Student: The target is single-stranded DNA-binding protein from Micrococcales.

Target sequence: MTNGVTITVVGWAATDPREVVGEGVPFTSFRVASTPRRYDARAGAWQDGRTEWFTVKAFRDTAVNVAGSVRKGDPVVVHGRLRTEEWDTESGPRTGLVVDAGAVGHDLSRGTAVFTRRTHATAEAPADTGAVTS

Starting binder: SSEELFKAILAFLKEMEKDIKEFAEKFIEFRLDEGYSKEETLKKAKELVKGMIELWNEEFYKKFLKR

Computed backbone of the complex, before any changes:
Amino acid sequence: MTNGVTITVVGWAATDPREVVGEGVPFTSFRVASTPRRYDARAGAWQDGRTEWFTVKAFRDTAVNVAGSVRKGDPVVVHGRLRTEEWDTESGPRTGLVVDAGAVGHDLSRGTAVFTRRTHATAEAPADTGAVTS
Amino acid sequence: SSEELFKAILAFLKEMEKDIKEFAEKFIEFRLDEGYSKEETLKKAKELVKGMIELWNEEFYKKFLKR
């Protein structure tokens, strides 16, 4: 069993993915806000729990596909490895949650999406219903 | 130049305002369509906007102050 934490985050993309940086390995990142629902027996109703914020990072082909697919406001599911990261802020160092994504998808419980298979440049599709670029 | 820096800062602030507005509008519309009360929706929207402002403040620092 490999050490580390694997996590699945369901939430909303709070930013567009940053431009894929092409020097070396492609890279992109975006922020996700996740607000779980919790039953509150005192109120007799489901209520919002605390919103948690994640930075989602993706590399290689995943980065390219995410940058072309995910937009701010999209409902998403992110699966990957959780770690903490420290960065400098005007108020001093701050720690945040980062998911190094193995998979990113739209949350279809909240809408629909059009899937386009990623193909290499020589493939010819007989017919398709979406934009296919290679 | 100081003129180019000022223009870059203004562009950053416009992007931040647009980003936060677009996300908040989508969130509010979604919550009201799902039957959440207006009061509960506005309280959560305020919380989310605060969080987005913090994200943008960190991006501002990285872009203009750290380097």
């Amino acid at each position: 069993m490999t050490n580390g934490v694997t996590i699945t985050v369901v939430g909303w993309a709070a930013t567009d993915p940053r431009e894929v940086v092409g020097e070396g390995v492609p890279f992109t990142s975006f922020r996700v806000a996740s607000t779980p629902r919790r039953y509150d027996a005192r109120a007799g109703a489901w209520q919002d729990g605390r919103t948690e914020w994640f930075t989602v990072k993706a590399f290689r082909d995943t980065a390219v596909n995410v940058a072309g697919s995910v937009r701010k406001g999209d409902p998403v599911v992110v699966h990957g490895r959780l770690r903490t990261e420290e960065w400098d802020t005007e108020s001093g160092p701050r720690t945040g949650l980062v998911v190094d994504a193995g998979a990113v998808g739209h949350d279809l419980s909240r809408g629909t999406a059009v899937f386009t298979r990623r193909t290499h440049a020589t493939a010819e599709a007989p017919a398709d219903t979406g934009a296919v670029t290679s | 130049s100081s003129e180019e820096l000022f223009k870059a800062i203004l562009a950053f602030l416009k992007e931040m305002e647009k980003d936060i507005k677009e996300f908040a509008e989508k969130f509010i519309e979604f919550r009201l369509d799902e039957g959440y009360s207006k009061e509960e929706t506005l309280k959560k929207a305020k919380e989310l906007v605060k969080g987005m402002i913090e994200l943008w403040n960190e991006e501002f620092y990285k872009k203009f102050l750290k380097r």

Tutor: All the structures and changes in binding here come from prediction, not measurement.

Student: What does Glu47Leu do to the binder?

Tutor: It is predicted to bind more weakly. Glu47, in the binder's second helix, only grazes target Thr51, and the leucine variant cannot be placed reliably. The edit trades a charge for a greasy side chain, but so faint a contact does not explain the loss.

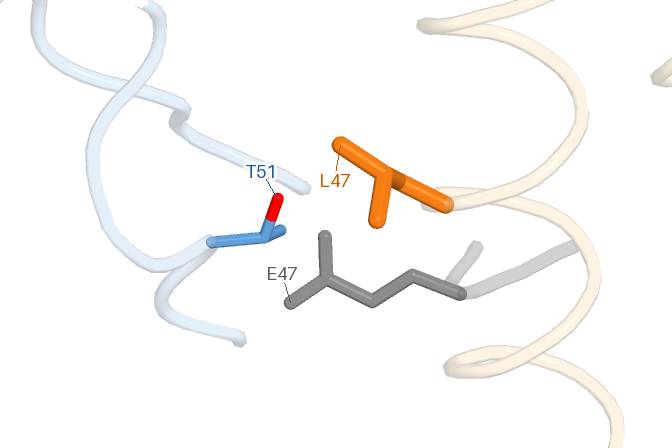
Glu47Leu beside target Thr51, with the old side chain gray, the new one orange and the target blue. These views use one predicted model apiece and draw its polar contacts as dashes; only those that persist from model to model count as bonds in the text.

Student: What about Glu54Asp/Lys66Thr?

Tutor: Predicted affinity is about unchanged, and the parent sequence stays. Glu54, in helix 2, forms a salt bridge with target Arg94, while Lys66, in the binder's tail, brushes target Asp88. Aspartate keeps the negative charge on a shorter arm, though the variant's pose is too uncertain to say whether the bridge survives.

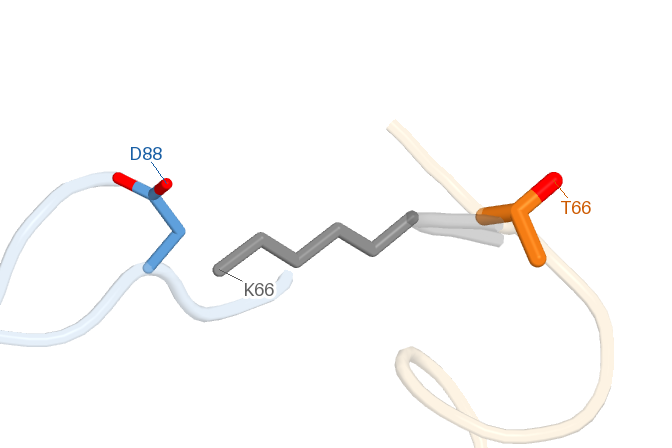
Lys66Thr with target Asp88.

Student: How does Tyr61Met/Leu65Met fare?

Tutor: The modelled interface deteriorates. Near the end of helix 2, Tyr61 rests against target Asp88, Thr89 and Glu90, and Leu65 just reaches that same glutamate. Flexible methionine may replace the broad ring poorly, but no dependable pose emerges, and neither edit can be blamed alone.

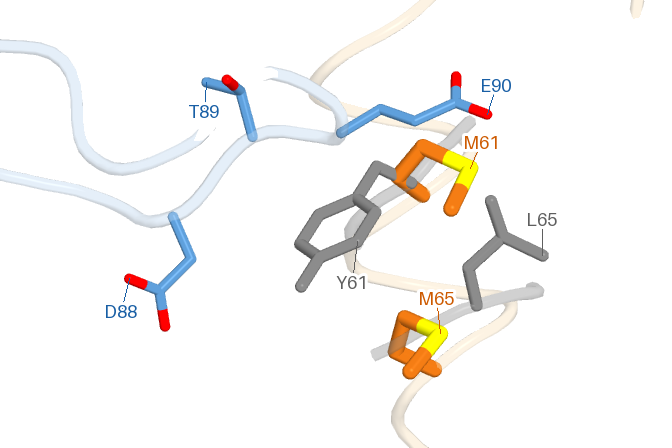
Tyr61Met/Leu65Met laid onto the parent's pose, with target Asp88, Thr89 and Glu90.

Student: And Met52Phe?

Tutor: That is expected to reduce affinity. Met52, in helix 2, lies against target Trp53. Where phenylalanine would settle is unclear, but its rigid ring may be too bulky for a space that methionine can bend into.

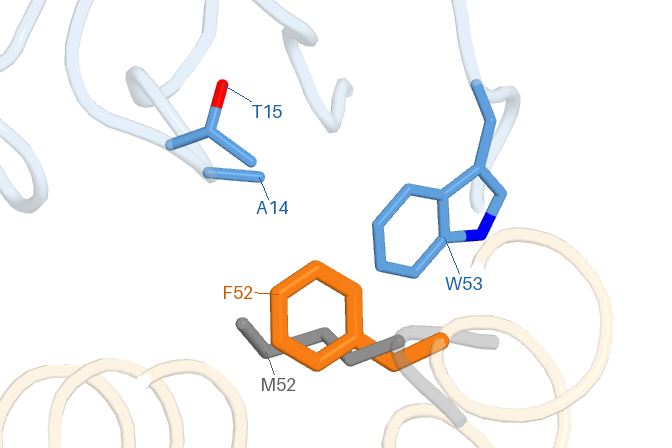
Met52Phe with target Ala14, Thr15 and Trp53.

Student: What happens next door, with Gly51Phe?

Tutor: Predicted affinity decreases. Gly51 makes only glancing contact with target Trp53, and the variant has no trustworthy pose. Having no side chain, glycine may let the helix approach more closely than a large ring allows.

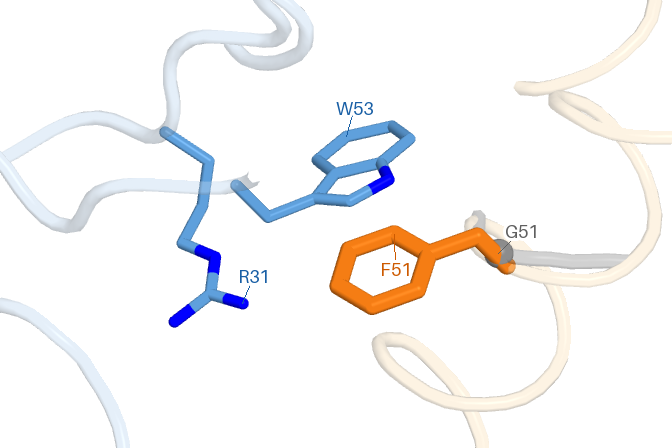
Gly51Phe with target Arg31 and Trp53.

Student: What comes of Tyr36Asp/Glu58Lys?

Tutor: This variant is predicted to bind more weakly. Tyr36, in the loop between the binder's helices, leans on target Arg37 and hydrogen-bonds to it. Glu58, in helix 2, forms salt bridges with target Arg31 and Arg94, hydrogen-bonds to Trp87, and touches both that tryptophan and Thr89. The new arrangement is unresolved. Lysine could repel the nearby arginines, though this pair alone cannot separate the edits.

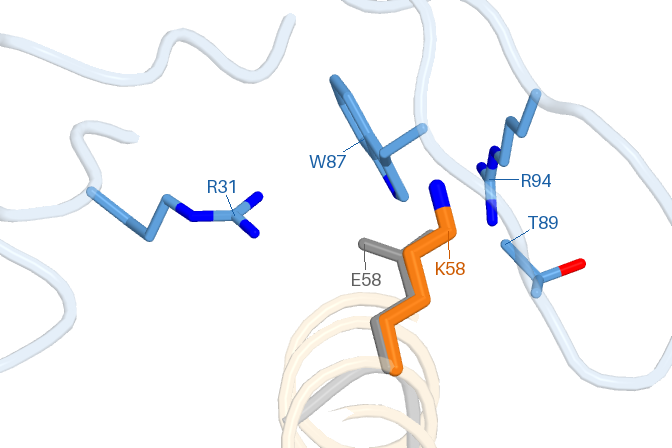
Glu58Lys laid onto the parent's pose, with target Arg31, Trp87, Thr89 and Arg94.

Student: What does Glu47His give?

Tutor: It is expected to hurt. A mostly neutral ring replaces the acid that skims target Thr51, leaving the binding mode uncertain. Histidine is polar, so polarity alone seems insufficient here.

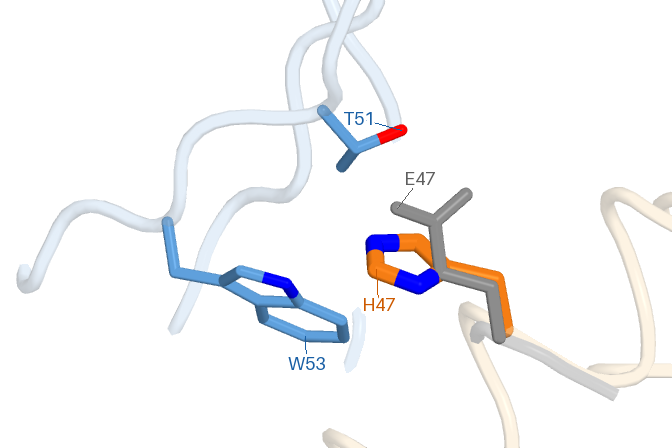
Glu47His with target Thr51 and Trp53.

Student: How about Phe30Glu/Leu48Asn?

Tutor: The modelled interface deteriorates. Phe30, in helix 1, sits against target Trp12 and Arg110, and Leu48, in helix 2, against target Thr51 and Trp53. Both edits put polar groups where hydrophobic ones meet a tryptophan. Lost packing is plausible, but the pose is unreliable and either edit could be responsible.

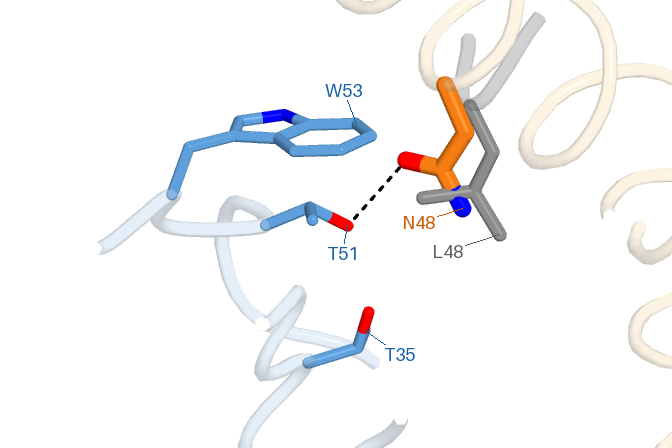
Leu48Asn with target Thr35, Thr51 and Trp53.

Student: And Tyr36Asp by itself?

Tutor: Predicted affinity holds roughly steady, so the edit is not kept. Aspartate exchanges tyrosine's packing and hydrogen bond with target Arg37 for a salt bridge, apparently an even trade. That points to Glu58Lys as the likely problem in the earlier pair.

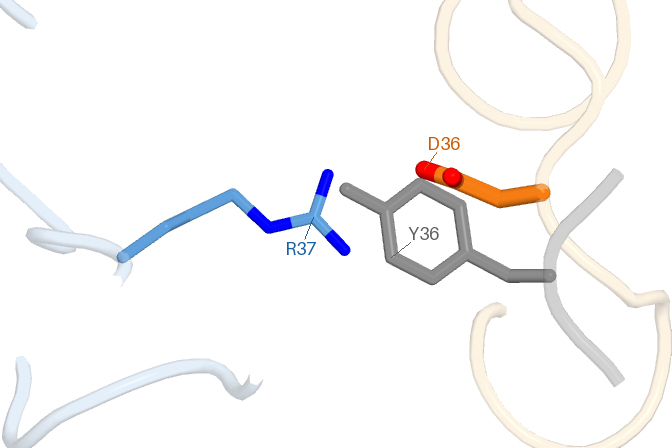
Tyr36Asp with target Arg37.

Student: What does Glu47Ala do?

Tutor: It is expected to reduce affinity. Alanine trims away the acid beside target Thr51, and no clear pose results. Since alanine is small and suits helices, crowding is an unlikely common cause of the losses at this position.

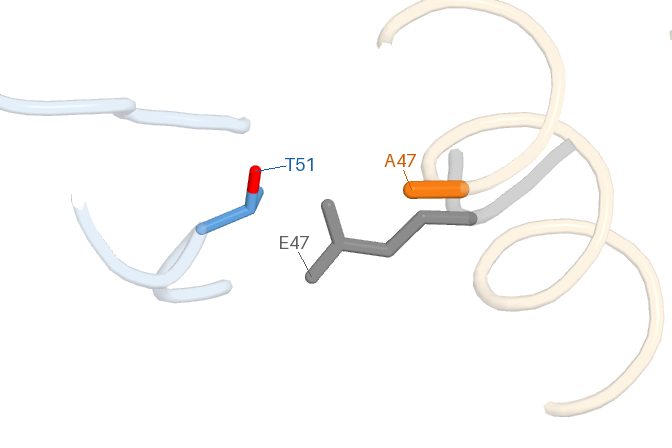
Glu47Ala with target Thr51.

Student: What about Glu47Arg/Leu65Tyr?

Tutor: Predicted affinity decreases, leaving the starting binder as the parent sequence. The original residues only skim target Thr51 and Glu90, respectively, and the variant's placement is doubtful. Neither edit is isolated, but every replacement of Glu47 removes a negative charge, which may matter in a way the contacts do not show.

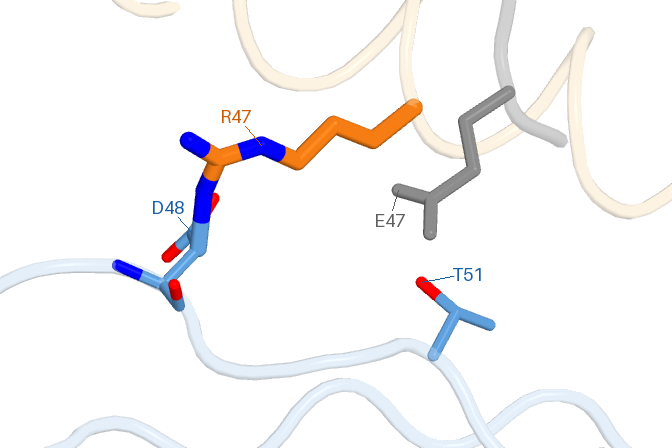
Glu47Arg with target Asp48 and Thr51.

Student: How does Met52Leu fare?

Tutor: It is predicted to bind more tightly and becomes the parent sequence. Leucine keeps methionine's contact with target Trp53 and also reaches Ala14. Given the phenylalanine result, this spot seems to suit a medium-sized aliphatic side chain better than a large ring.

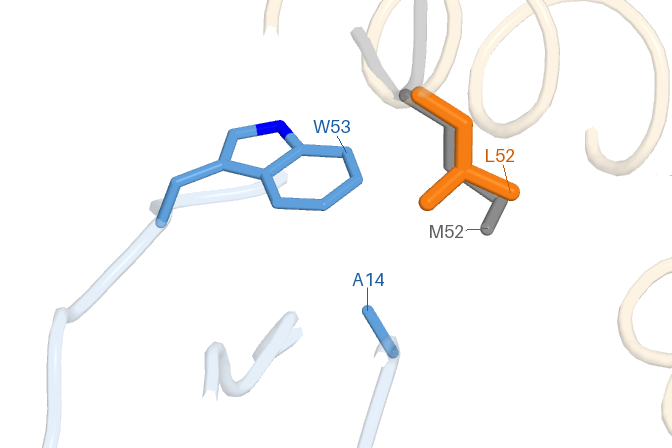
Met52Leu with target Ala14 and Trp53.

Student: What happens with Phe30His?

Tutor: The modelled interface improves, and the edit joins Met52Leu in the parent sequence. Histidine rests on target Trp12 just as phenylalanine does, so the contacts do not explain the gain. A smaller, more polar ring may preserve the packing while tolerating water better.

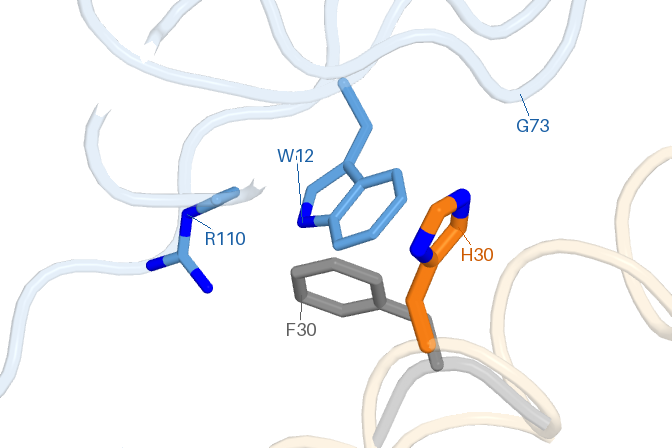
Phe30His with target Trp12, Gly73 and Arg110.

Student: And Leu55Ile?

Tutor: That is expected to enhance affinity, and it is carried forward too. Both side chains, in helix 2, lie against target Arg31 and Trp53, but binder Leu48 now regains the packing against Trp53 that it has in the starting design. Isoleucine branches closer to the backbone, which may subtly reseat the helix on that tryptophan.

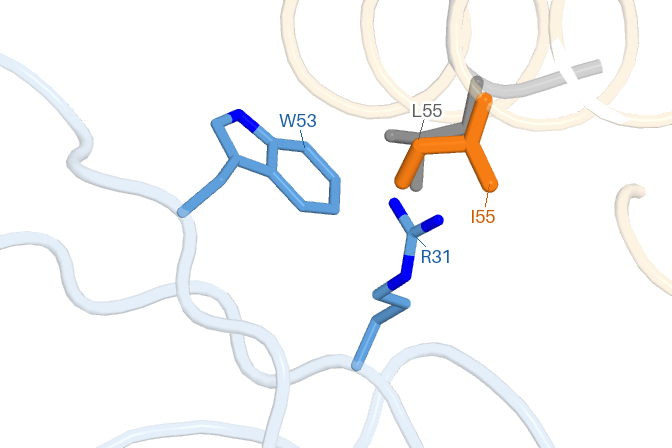
Leu55Ile with target Arg31 and Trp53.

Student: What does Asp19Ser/Glu29Lys give?

Tutor: Predicted affinity increases greatly, and both helix 1 edits enter the parent sequence. Asp19 forms a salt bridge with target Lys72 but also sits near the like charge of target Asp16. Serine still touches Lys72, giving up the bridge and shedding the repulsion. Position 29 makes no lasting target contact with either residue, though lysine could alter overall charge balance or helix stability. Relief of repulsion is plausible, but neither edit can take the credit alone.

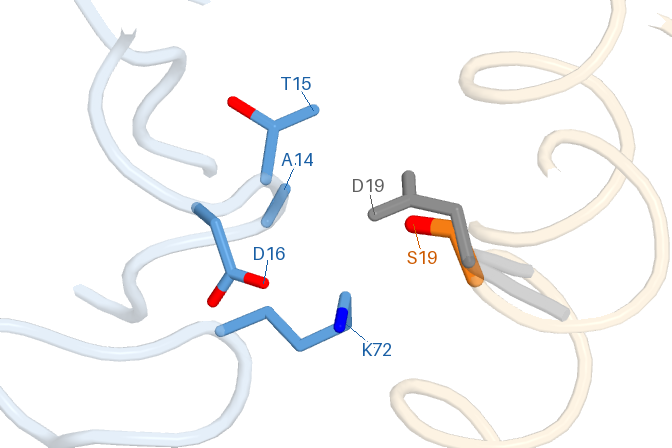
Asp19Ser with target Ala14, Thr15, Asp16 and Lys72.

Student: How about Leu48Glu?

Tutor: It is predicted to bind far more weakly, so leucine stays. Leu48 nestles against target Thr51 and Trp53, whereas the glutamate variant finds no convincing pose. Burying a charge there is probably costly, and a need for hydrophobic packing would also fit the earlier variant containing Leu48Asn.

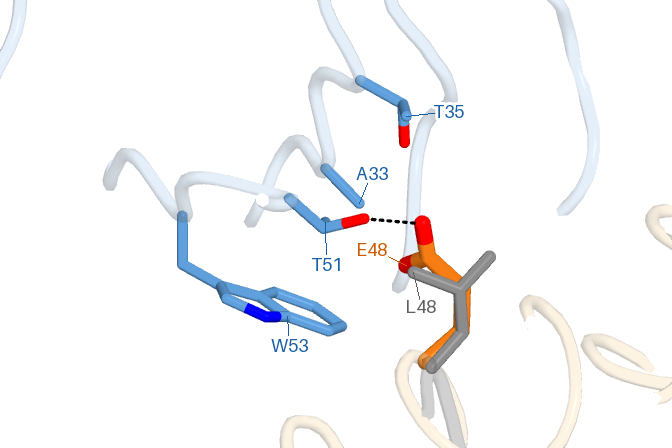
Leu48Glu with target Ala33, Thr35, Thr51 and Trp53.

Student: Which design comes out best overall?

Tutor: The one carrying Asp19Ser/Glu29Lys/Phe30His/Met52Leu/Leu55Ile. It is predicted to bind far more tightly than the start, and its interface is modelled with confidence.

Final binder: SSEELFKAILAFLKEMEKSIKEFAEKFIKHRLDEGYSKEETLKKAKELVKGLIEIWNEEFYKKFLKR

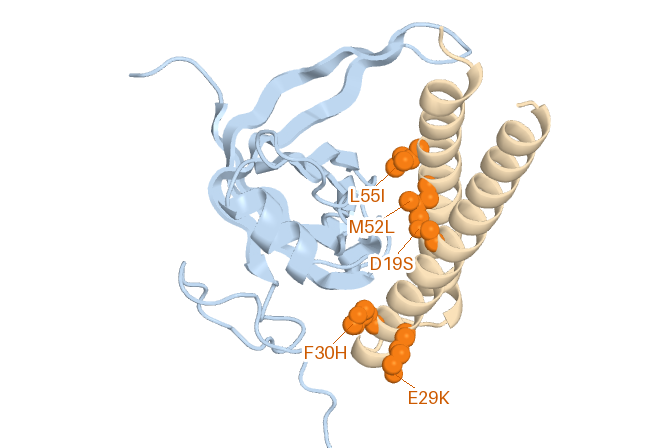
The whole final complex, with the target pale blue, the binder pale orange and the side chains that differ from the start as orange spheres.

Student: So what does this target want from a binder?

Tutor: The predictions favor medium-sized aliphatic side chains around target Trp53, supplied by binder Leu48, Leu52 and Ile55. Against target Trp12 they place rings: binder Phe23, Phe27 and His30.

Complementary charges surround that packing. Binder Glu22 pairs with target Lys72, binder Arg31 with target Asp48, and binder Glu54 and Glu58 with target Arg94. Binder Tyr61 covers the target stretch from Asp88 to Glu90. Neutral Ser19 together with Lys29 is favored, as is keeping Glu47, while position 36 accepts tyrosine or aspartate.

The predictions argue against bulky rings at binder positions 51 and 52, probably against a positive charge at 58, and most strongly against an acid at 48.